An arginine in one of the target's loops faces a cluster of acidic and basic side chains on the binder, making it the most distinctive residue of this site. The target is a winged helix-turn-helix transcriptional regulator from Mycobacteriaceae, and the binder is a nanobody. All structures and changes in binding described here are computed from modelled interfaces, not measured.

Target sequence: MNPHAEADCPMAHAIGLLGDRWSLVVIREALDGATRYDDFKSRLDMSDNTLSRKLRELVGAGLLERCTDRGRPQYRPTSAAVDLARVIALLGDWNQRWFPVDNPRRPPAAVSEAAEVLGLEIR

Starting nanobody: EVQLVESGGGLVQAGGSLRLSCVASGITFGTDVQAWYRQPPGNERDWVATIVVRLTWYADSVKGRFTVSRDNAKNTLYLQMNSLEPEDTATYYCWDDAHKIWGQGTLVTVSS

This is the structural model for those sequences.
């Protein structure tokens, strides 16, 4: 059975883009200002192989843009990734309601602003 | 016609400051992505800073020295550049992602 044959369903398509362990957390770090490979590496518990592949995949999906700065690669979130801040806010709010984490990490500004617009509050 | 017009470039000594402006006409800066890029002489165009509404992101080489901002009432994008270094010498370009347009550029020269 091929669990990934879901071309006509928007939710299934979104899961195909984002539904692995790392995509949303890499995007979250980009929203929080990570730009260089080493920024992502220091913030995330990922192997070099996994991180390198994930960054290429997110660039290919249009969620990050690979840029240059004095000849060195930098990554920035695209408009699509910035728009995902509200999804991240909802997921975080849902998780904190049902499976709360003690002393939760402060969200990126983009996520906090999305939460405010959505009417989400710390409980 | 849609235009982005940069201004504020010039000659400044190292350690100095400049503020660049980019005025849009024919469009209104909205909730879209606007950005600053720069092209040093003889080099490729590099990313400098991005703004979406009030959220900002910066290239590593300018973090802590440059600040991008936008005044929607004046339809103007700004780049405040502090602690300038000779390596900041470049033509600076304004970019609007929604319309895929560049400004004409403004030259910044930072002398030793």
């Amino acid at each position: 059975m091929n669990p990934h044959a879901e071309a006509d369903c928007p939710m299934a398509h979104a899961i195909g883009l984002l539904g692995d362990r790392w995509s949303l957390v890499v995007i979250r770090e980009a929203l929080d200002g990570a730009t260089r490979y080493d920024d992502f590496k220091s913030r995330l518990d990922m192997s070099d192989n996994t991180l390198s592949r994930k960054l290429r995949e997110l660039v290919g999906a249009g969620l990050l843009e690979r840029c240059t700065d004095r000849g060195r690669p930098q990554y920035r979130p695209t408009s699509a990734a910035v728009d995902l801040a509200r999804v991240i806010a909802l997921l975080g709010d849902w998780n904190q309601r049902w499976f709360p984490v003690d002393n939760p990490r402060r969200p990126p500004a983009a996520v906090s602003e999305a939460a405010e617009v959505l009417g989400l509050e710390i409980r | 016609e849609v235009q982005l017009v940069e201004s504020g470039g010039g000659l400044v000594q190292a350690g100095g400051s400049l503020r660049l402006s980019c005025v849009a006409s024919g469009i209104t800066f909205g909730t879209d992505v606007q950005a600053w890029y720069r092209q040093p002489p003889g080099n490729e165009r590099d990313w400098v800073a991005t703004i979406v509404v009030r959220l900002t992101w910066y290239a590593d080489s300018v973090k802590g020295r440059f600040t991008v901002s936008r005044d929607n009432a004046k339809n103007t994008l700004y780049l405040q550049m502090n602690s300038l270094e000779p390596e900041d010498t470049a033509t600076y370009y304004c970019w609007d992602d929604a319309h895929k347009i560049w400004g004409q550029g403004t030259l910044v020269t930072v002398s030793s």

Numbering runs sequentially along each chain, without an antibody scheme. The arginine is target R70, which forms salt bridges with binder E85 and D88. Nearby, framework residue W47 lies along the target's strands, while the nanobody's CDR2 loop reaches the helices. Each mutant is made from the current lead, initially the starting design, and compared with it.

## Mutant 1: position 55

Should the binder carry L to F at position 55, its predicted affinity holds steady. This CDR2 residue rests against target A109, A110 and E113 as either leucine or phenylalanine, so the larger ring finds no new partner. The edit is not kept.

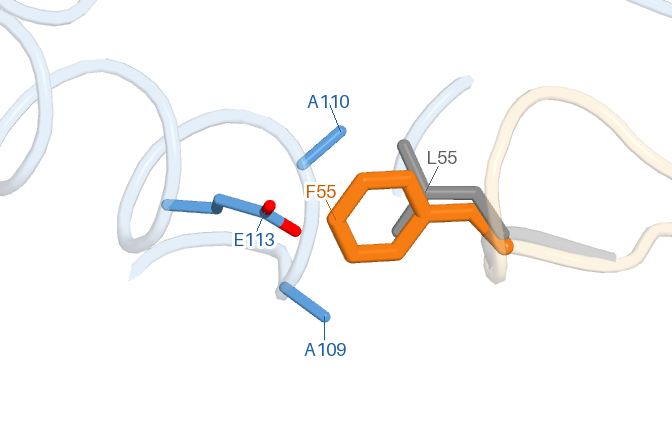
L to F at position 55 beside A109, A110 and E113, with the old side chain gray, the new one orange and the target blue. Throughout, dashed lines are the polar contacts of just the one model drawn; the text follows the consensus of the predictions, so the two can differ.

## Mutant 2: positions 55 and 97

With L to R at position 55 and D to H at position 97, the binder is expected to fall far below the current lead. No reliable pose emerges. Previously, L55 lay on the target's A109 to E113 helix and D97, in CDR3, only grazed target S79. Neither edit can be blamed separately, and both are dropped.

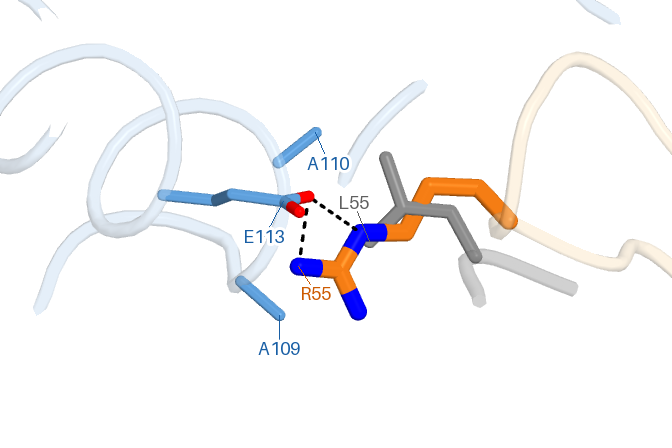
L to R at position 55, with target A109, A110 and E113.

## Mutant 3: position 97

For D to L at position 97, computed binding deteriorates sharply, and the edit is rejected. The binder again cannot be placed with confidence. The aspartate's faint contact with target S79 hardly explains this, although both replacements remove a negative charge, which may matter here.

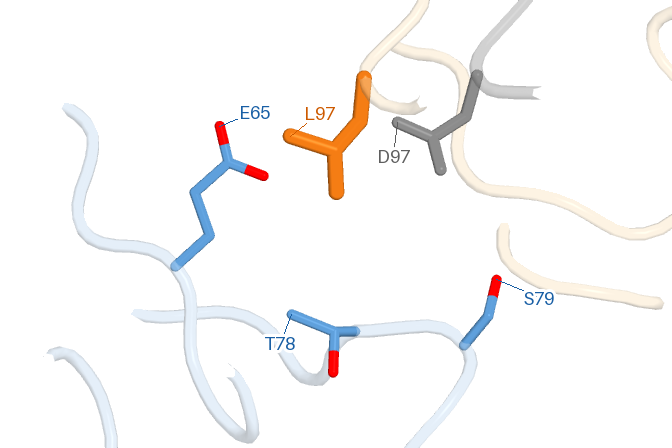
D to L at position 97, with target E65, T78 and S79.

## Mutant 4: positions 53 and 55

According to the prediction, combining V to G at position 53 with L to H at position 55 gives better binding. Histidine preserves the packing against target A109, A110 and E113 and adds a hydrogen bond to E113, which leucine cannot make. Position 53 has no stable contact before or after, though glycine could relax CDR2. The credit cannot be divided, and the pair becomes the current lead.

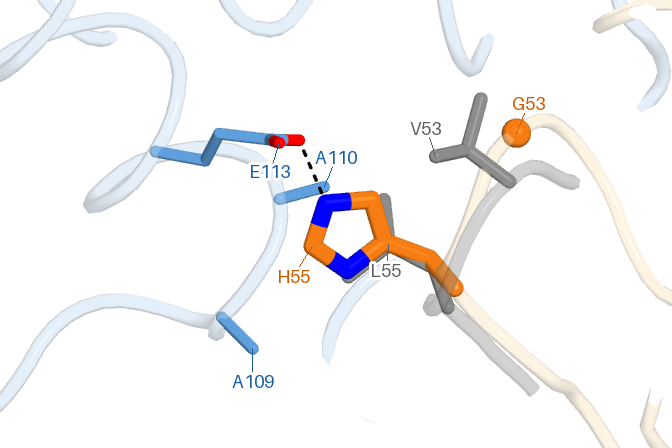
L to H at position 55 and V to G at position 53, with target A109, A110 and E113.

## Mutant 5: position 57

The mutant with W to L at position 57 looks like a step backward in the model. The CDR2 tryptophan hydrogen-bonds to the backbone of target A30 and L31 and covers L31, P77 and V82. Leucine, smaller and without a side-chain donor, reaches only P77. Contacts gained elsewhere evidently do not compensate, and W57 stays.

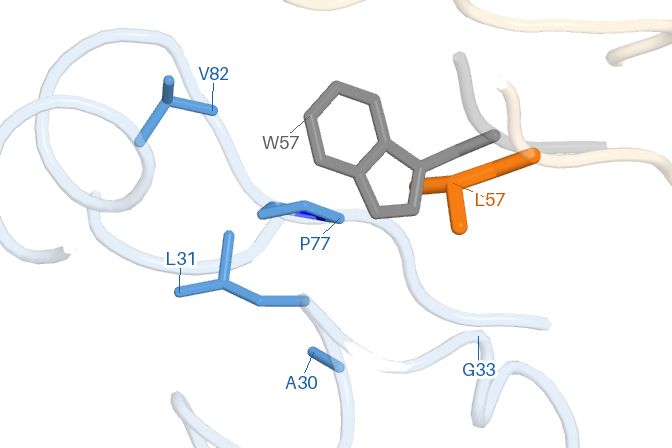
W to L at position 57, with target A30, L31, P77 and V82.

## Mutant 6: position 55

Should the binder carry H to K at position 55, its affinity is predicted to fall. Lysine forms a salt bridge with target E113 but loses A109, and binder R54 stops packing against E113. Charge pairing seems a poor exchange for the ring's fit, so histidine is retained.

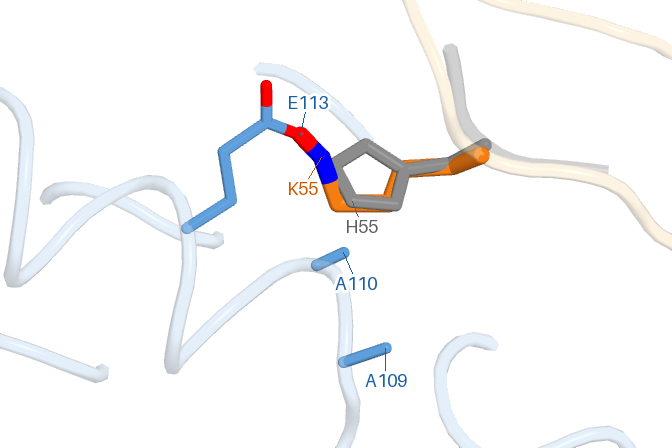
H to K at position 55, with target A109, A110 and E113.

## Mutant 7: position 57

As long as W to V at position 57 is included, the binder is expected to perform far worse than the current lead. It has no credible pose. Valine is probably too short to span target L31, P77 and V82, and its side chain cannot hydrogen-bond to the backbone. The edit is discarded.

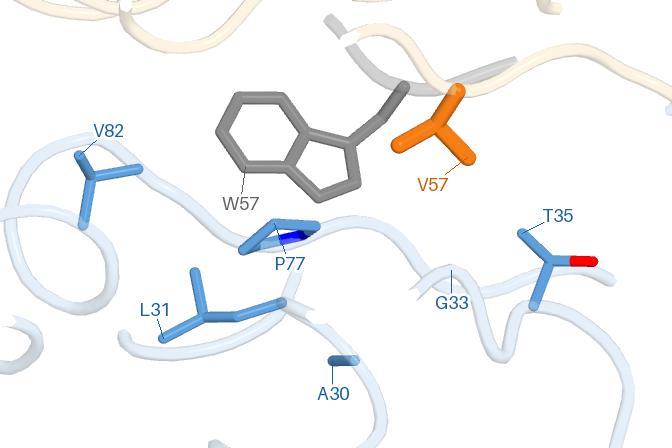
W to V at position 57, with target A30, L31, P77 and V82.

## Mutant 8: position 32

With D to W at position 32, modelled binding declines. Neither side chain at this CDR1 position touches the target consistently, so the contacts leave the loss unexplained. The aspartate remains.

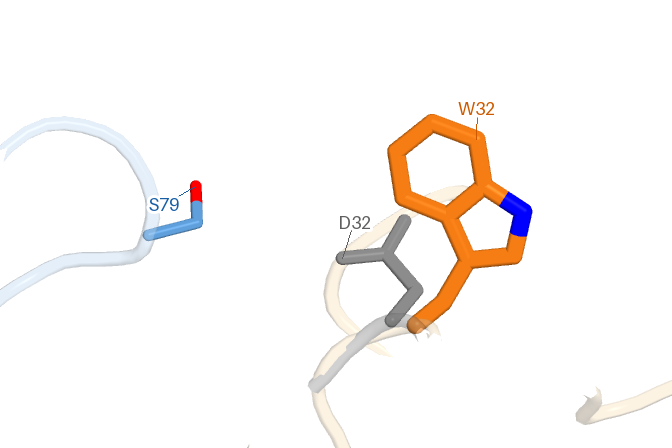
D to W at position 32, with target S79.

## Mutant 9: position 50

The prediction has T to Q at position 50 binding better than the current lead. Threonine at this CDR2 position scarcely reaches target R76. The longer glutamine lies against R76 and hydrogen-bonds to both that residue and the backbone of P77, suggesting that reach and a polar tip suit this spot. Binder V33 and Y37 also gain hydrogen bonds, to target S79 and R76 respectively. The edit is carried forward.

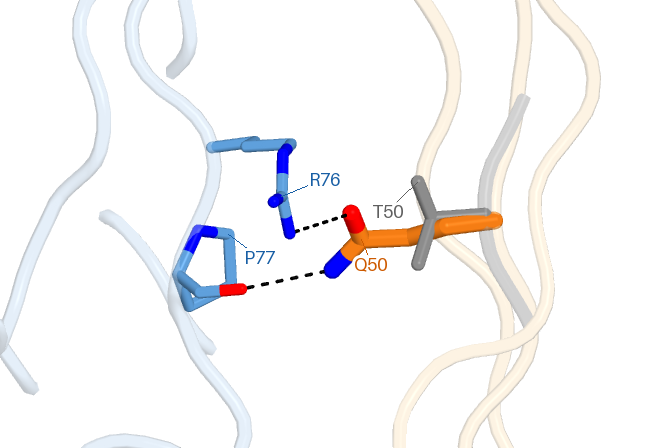
T to Q at position 50, with target R76 and P77.

## Mutant 10: position 57

In the model, W to N at position 57 is a setback. Asparagine keeps the hydrogen bond to target A30 and the contact with P77, but gives up L31 and V82. Binder H55 picks up those residues while leaving A109. A donor without the broad ring appears insufficient, and the edit is dropped.

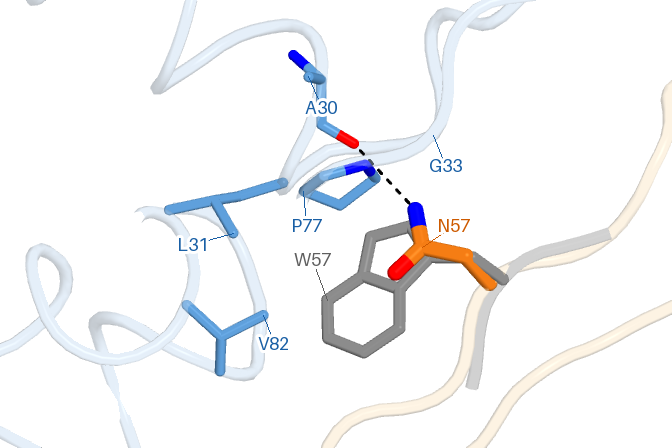
W to N at position 57, with target A30, L31, P77 and V82.

## Mutant 11: position 29

Should the binder carry F to L at position 29, its computed affinity stays about level. Neither CDR1 side chain makes a lasting contact. Elsewhere, binder Y37 gains target E65 and binder D97 gains R76 and S79, while binder D60 and K63 lose hydrogen bonds. The current lead stands.

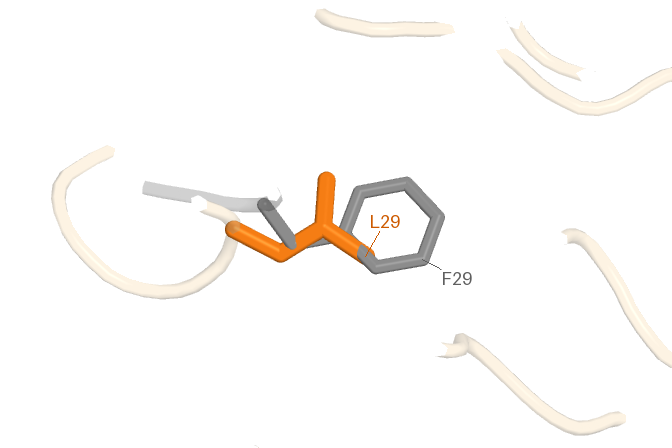
L in place of F at position 29, with no target residue close enough to draw.

## Mutant 12: position 98

With A to L at position 98, the binder is expected to track the current lead closely. Alanine at this CDR3 position has no regular partner, and leucine merely brushes target S79. Much the same distant rearrangement occurs as in mutant 11, again without net benefit, and the edit is not kept.

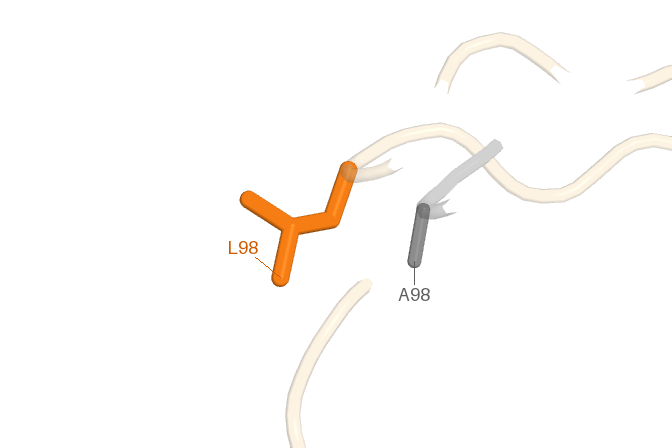
A to L at position 98, with no target residue close enough to draw.

## Mutant 13: position 52

For V to Y at position 52, predicted binding improves. Valine in this CDR2 position touches only target V82, whereas tyrosine extends over S79, V82 and D83 and hydrogen-bonds to D83. The distant shifts of mutant 11 recur, but they brought no gain there, so the ring and its hydroxyl are the likelier cause. This mutant becomes the current lead.

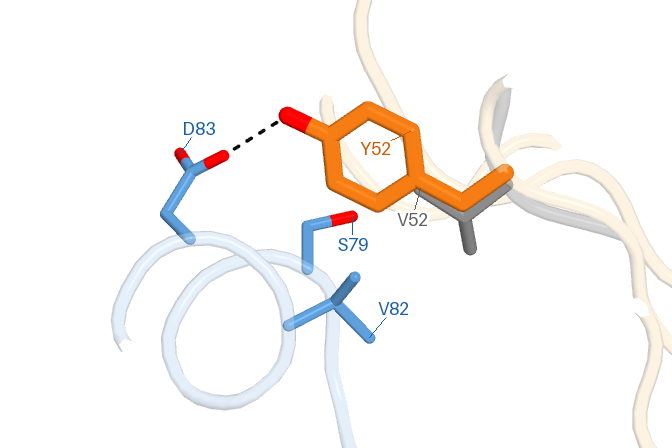
V to Y at position 52, with target S79, V82 and D83.

## Mutant 14: position 52

According to the prediction, Y to L at position 52 weakens binding. Leucine loses target S79 and D83 and, like the original valine, touches V82 alone. An aliphatic side chain seems to serve only the nonpolar part of this patch, so tyrosine stays.

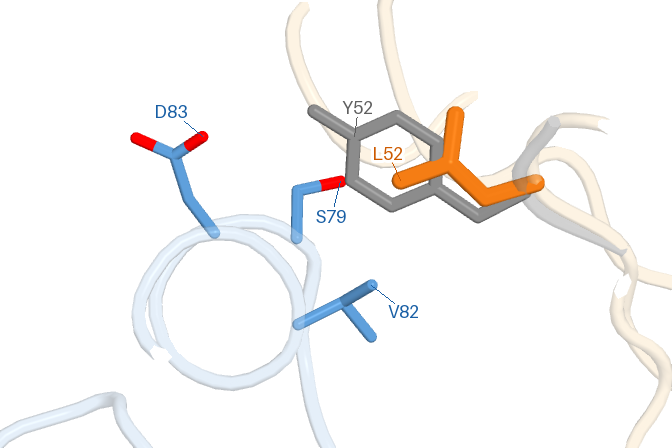
Y to L at position 52, with target S79, V82 and D83.

## Mutant 15: positions 55 and 57

Together, H to V at position 55 and W to D at position 57 look like a large step backward computationally, with no dependable pose. The pair removes the histidine that bonds to target E113 and the tryptophan that covers L31, P77 and V82. Earlier losses at position 57 make the aspartate suspect, but its share is not isolated. Both edits are rejected.

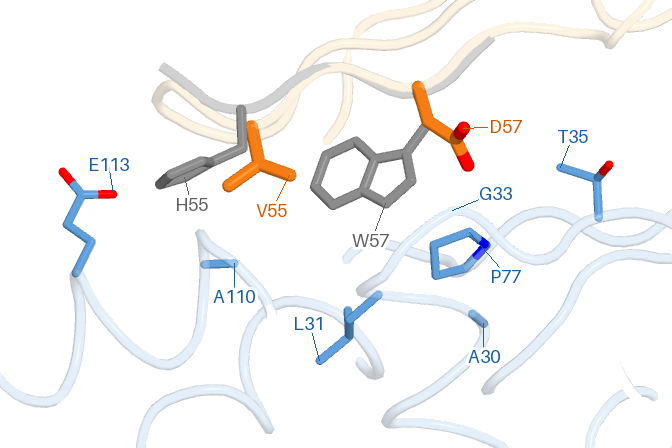
W to D at position 57 and H to V at position 55, laid onto the earlier design's pose beside target A30, L31, P77, A110 and E113.

## Mutant 16: position 33

Should the binder carry V to L at position 33, its predicted affinity changes little. The CDR1 valine packs against target S79 and bonds to it through its backbone, while leucine only skims R76 through S79. Binder D46 also loses contacts with target D69 and R70 but escapes the like charge of D69, which binder D60 now approaches. Valine is retained.

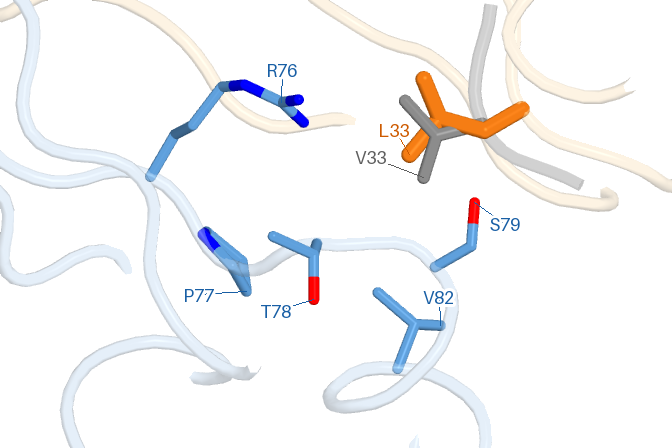
V to L at position 33, with target R76, P77, T78 and S79.

## Mutant 17: position 55

As long as H to Y at position 55 is included, the binder is expected to trail the current lead. Tyrosine reproduces the packing on target A109, A110 and E113 and the hydrogen bond to E113, so local contacts do not explain the decline. Binder Y52 no longer packs against target D83, perhaps because the larger ring shifts CDR2. Histidine stays.

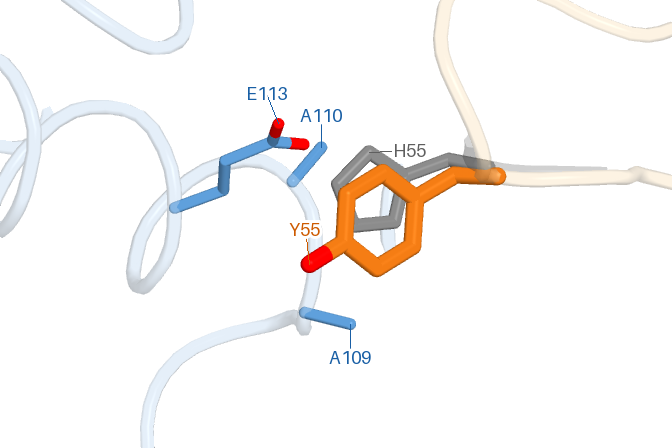
H to Y at position 55, with target A109, A110 and E113.

## The resulting design

The best design is mutant 13, which carries T to Q at position 50, V to Y at position 52, V to G at position 53 and L to H at position 55. It is predicted to bind far better than the starting nanobody, with a confidently modelled interface.

Final sequence: EVQLVESGGGLVQAGGSLRLSCVASGITFGTDVQAWYRQPPGNERDWVAQIYGRHTWYADSVKGRFTVSRDNAKNTLYLQMNSLEPEDTATYYCWDDAHKIWGQGTLVTVSS

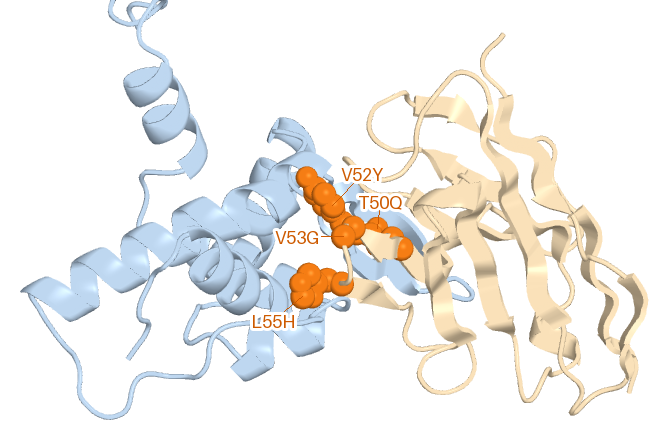
The final complex, with the target pale blue, the binder pale orange and the side chains that differ from the start as orange spheres.

## What the target asks of a binder

The predictions favor a CDR2 whose side chains both pack and hydrogen-bond. Position 57 calls for tryptophan, bridging target L31, P77 and V82 while bonding to the backbone at A30 and L31. Position 52 suits tyrosine, which reaches target D83, and position 50 suits glutamine, which engages target R76 and P77. At position 55, histidine facing target E113 is preferred, although it was introduced and tested only alongside glycine at 53.

Binder D97 is best preserved, since in the final model it pairs with target R76 and bonds to S79. The framework supplies the rest, with W47 on the target's strands, D60 paired with target R36, and E85 and D88 with R70, though no edit tests these positions.

The predictions argue against smaller residues at 57, aliphatic residues at 52, lysine or tyrosine at 55, leucine at 97 and tryptophan at 32. Leucine at 29, 33 or 98, where it has little to touch, brings no computed benefit.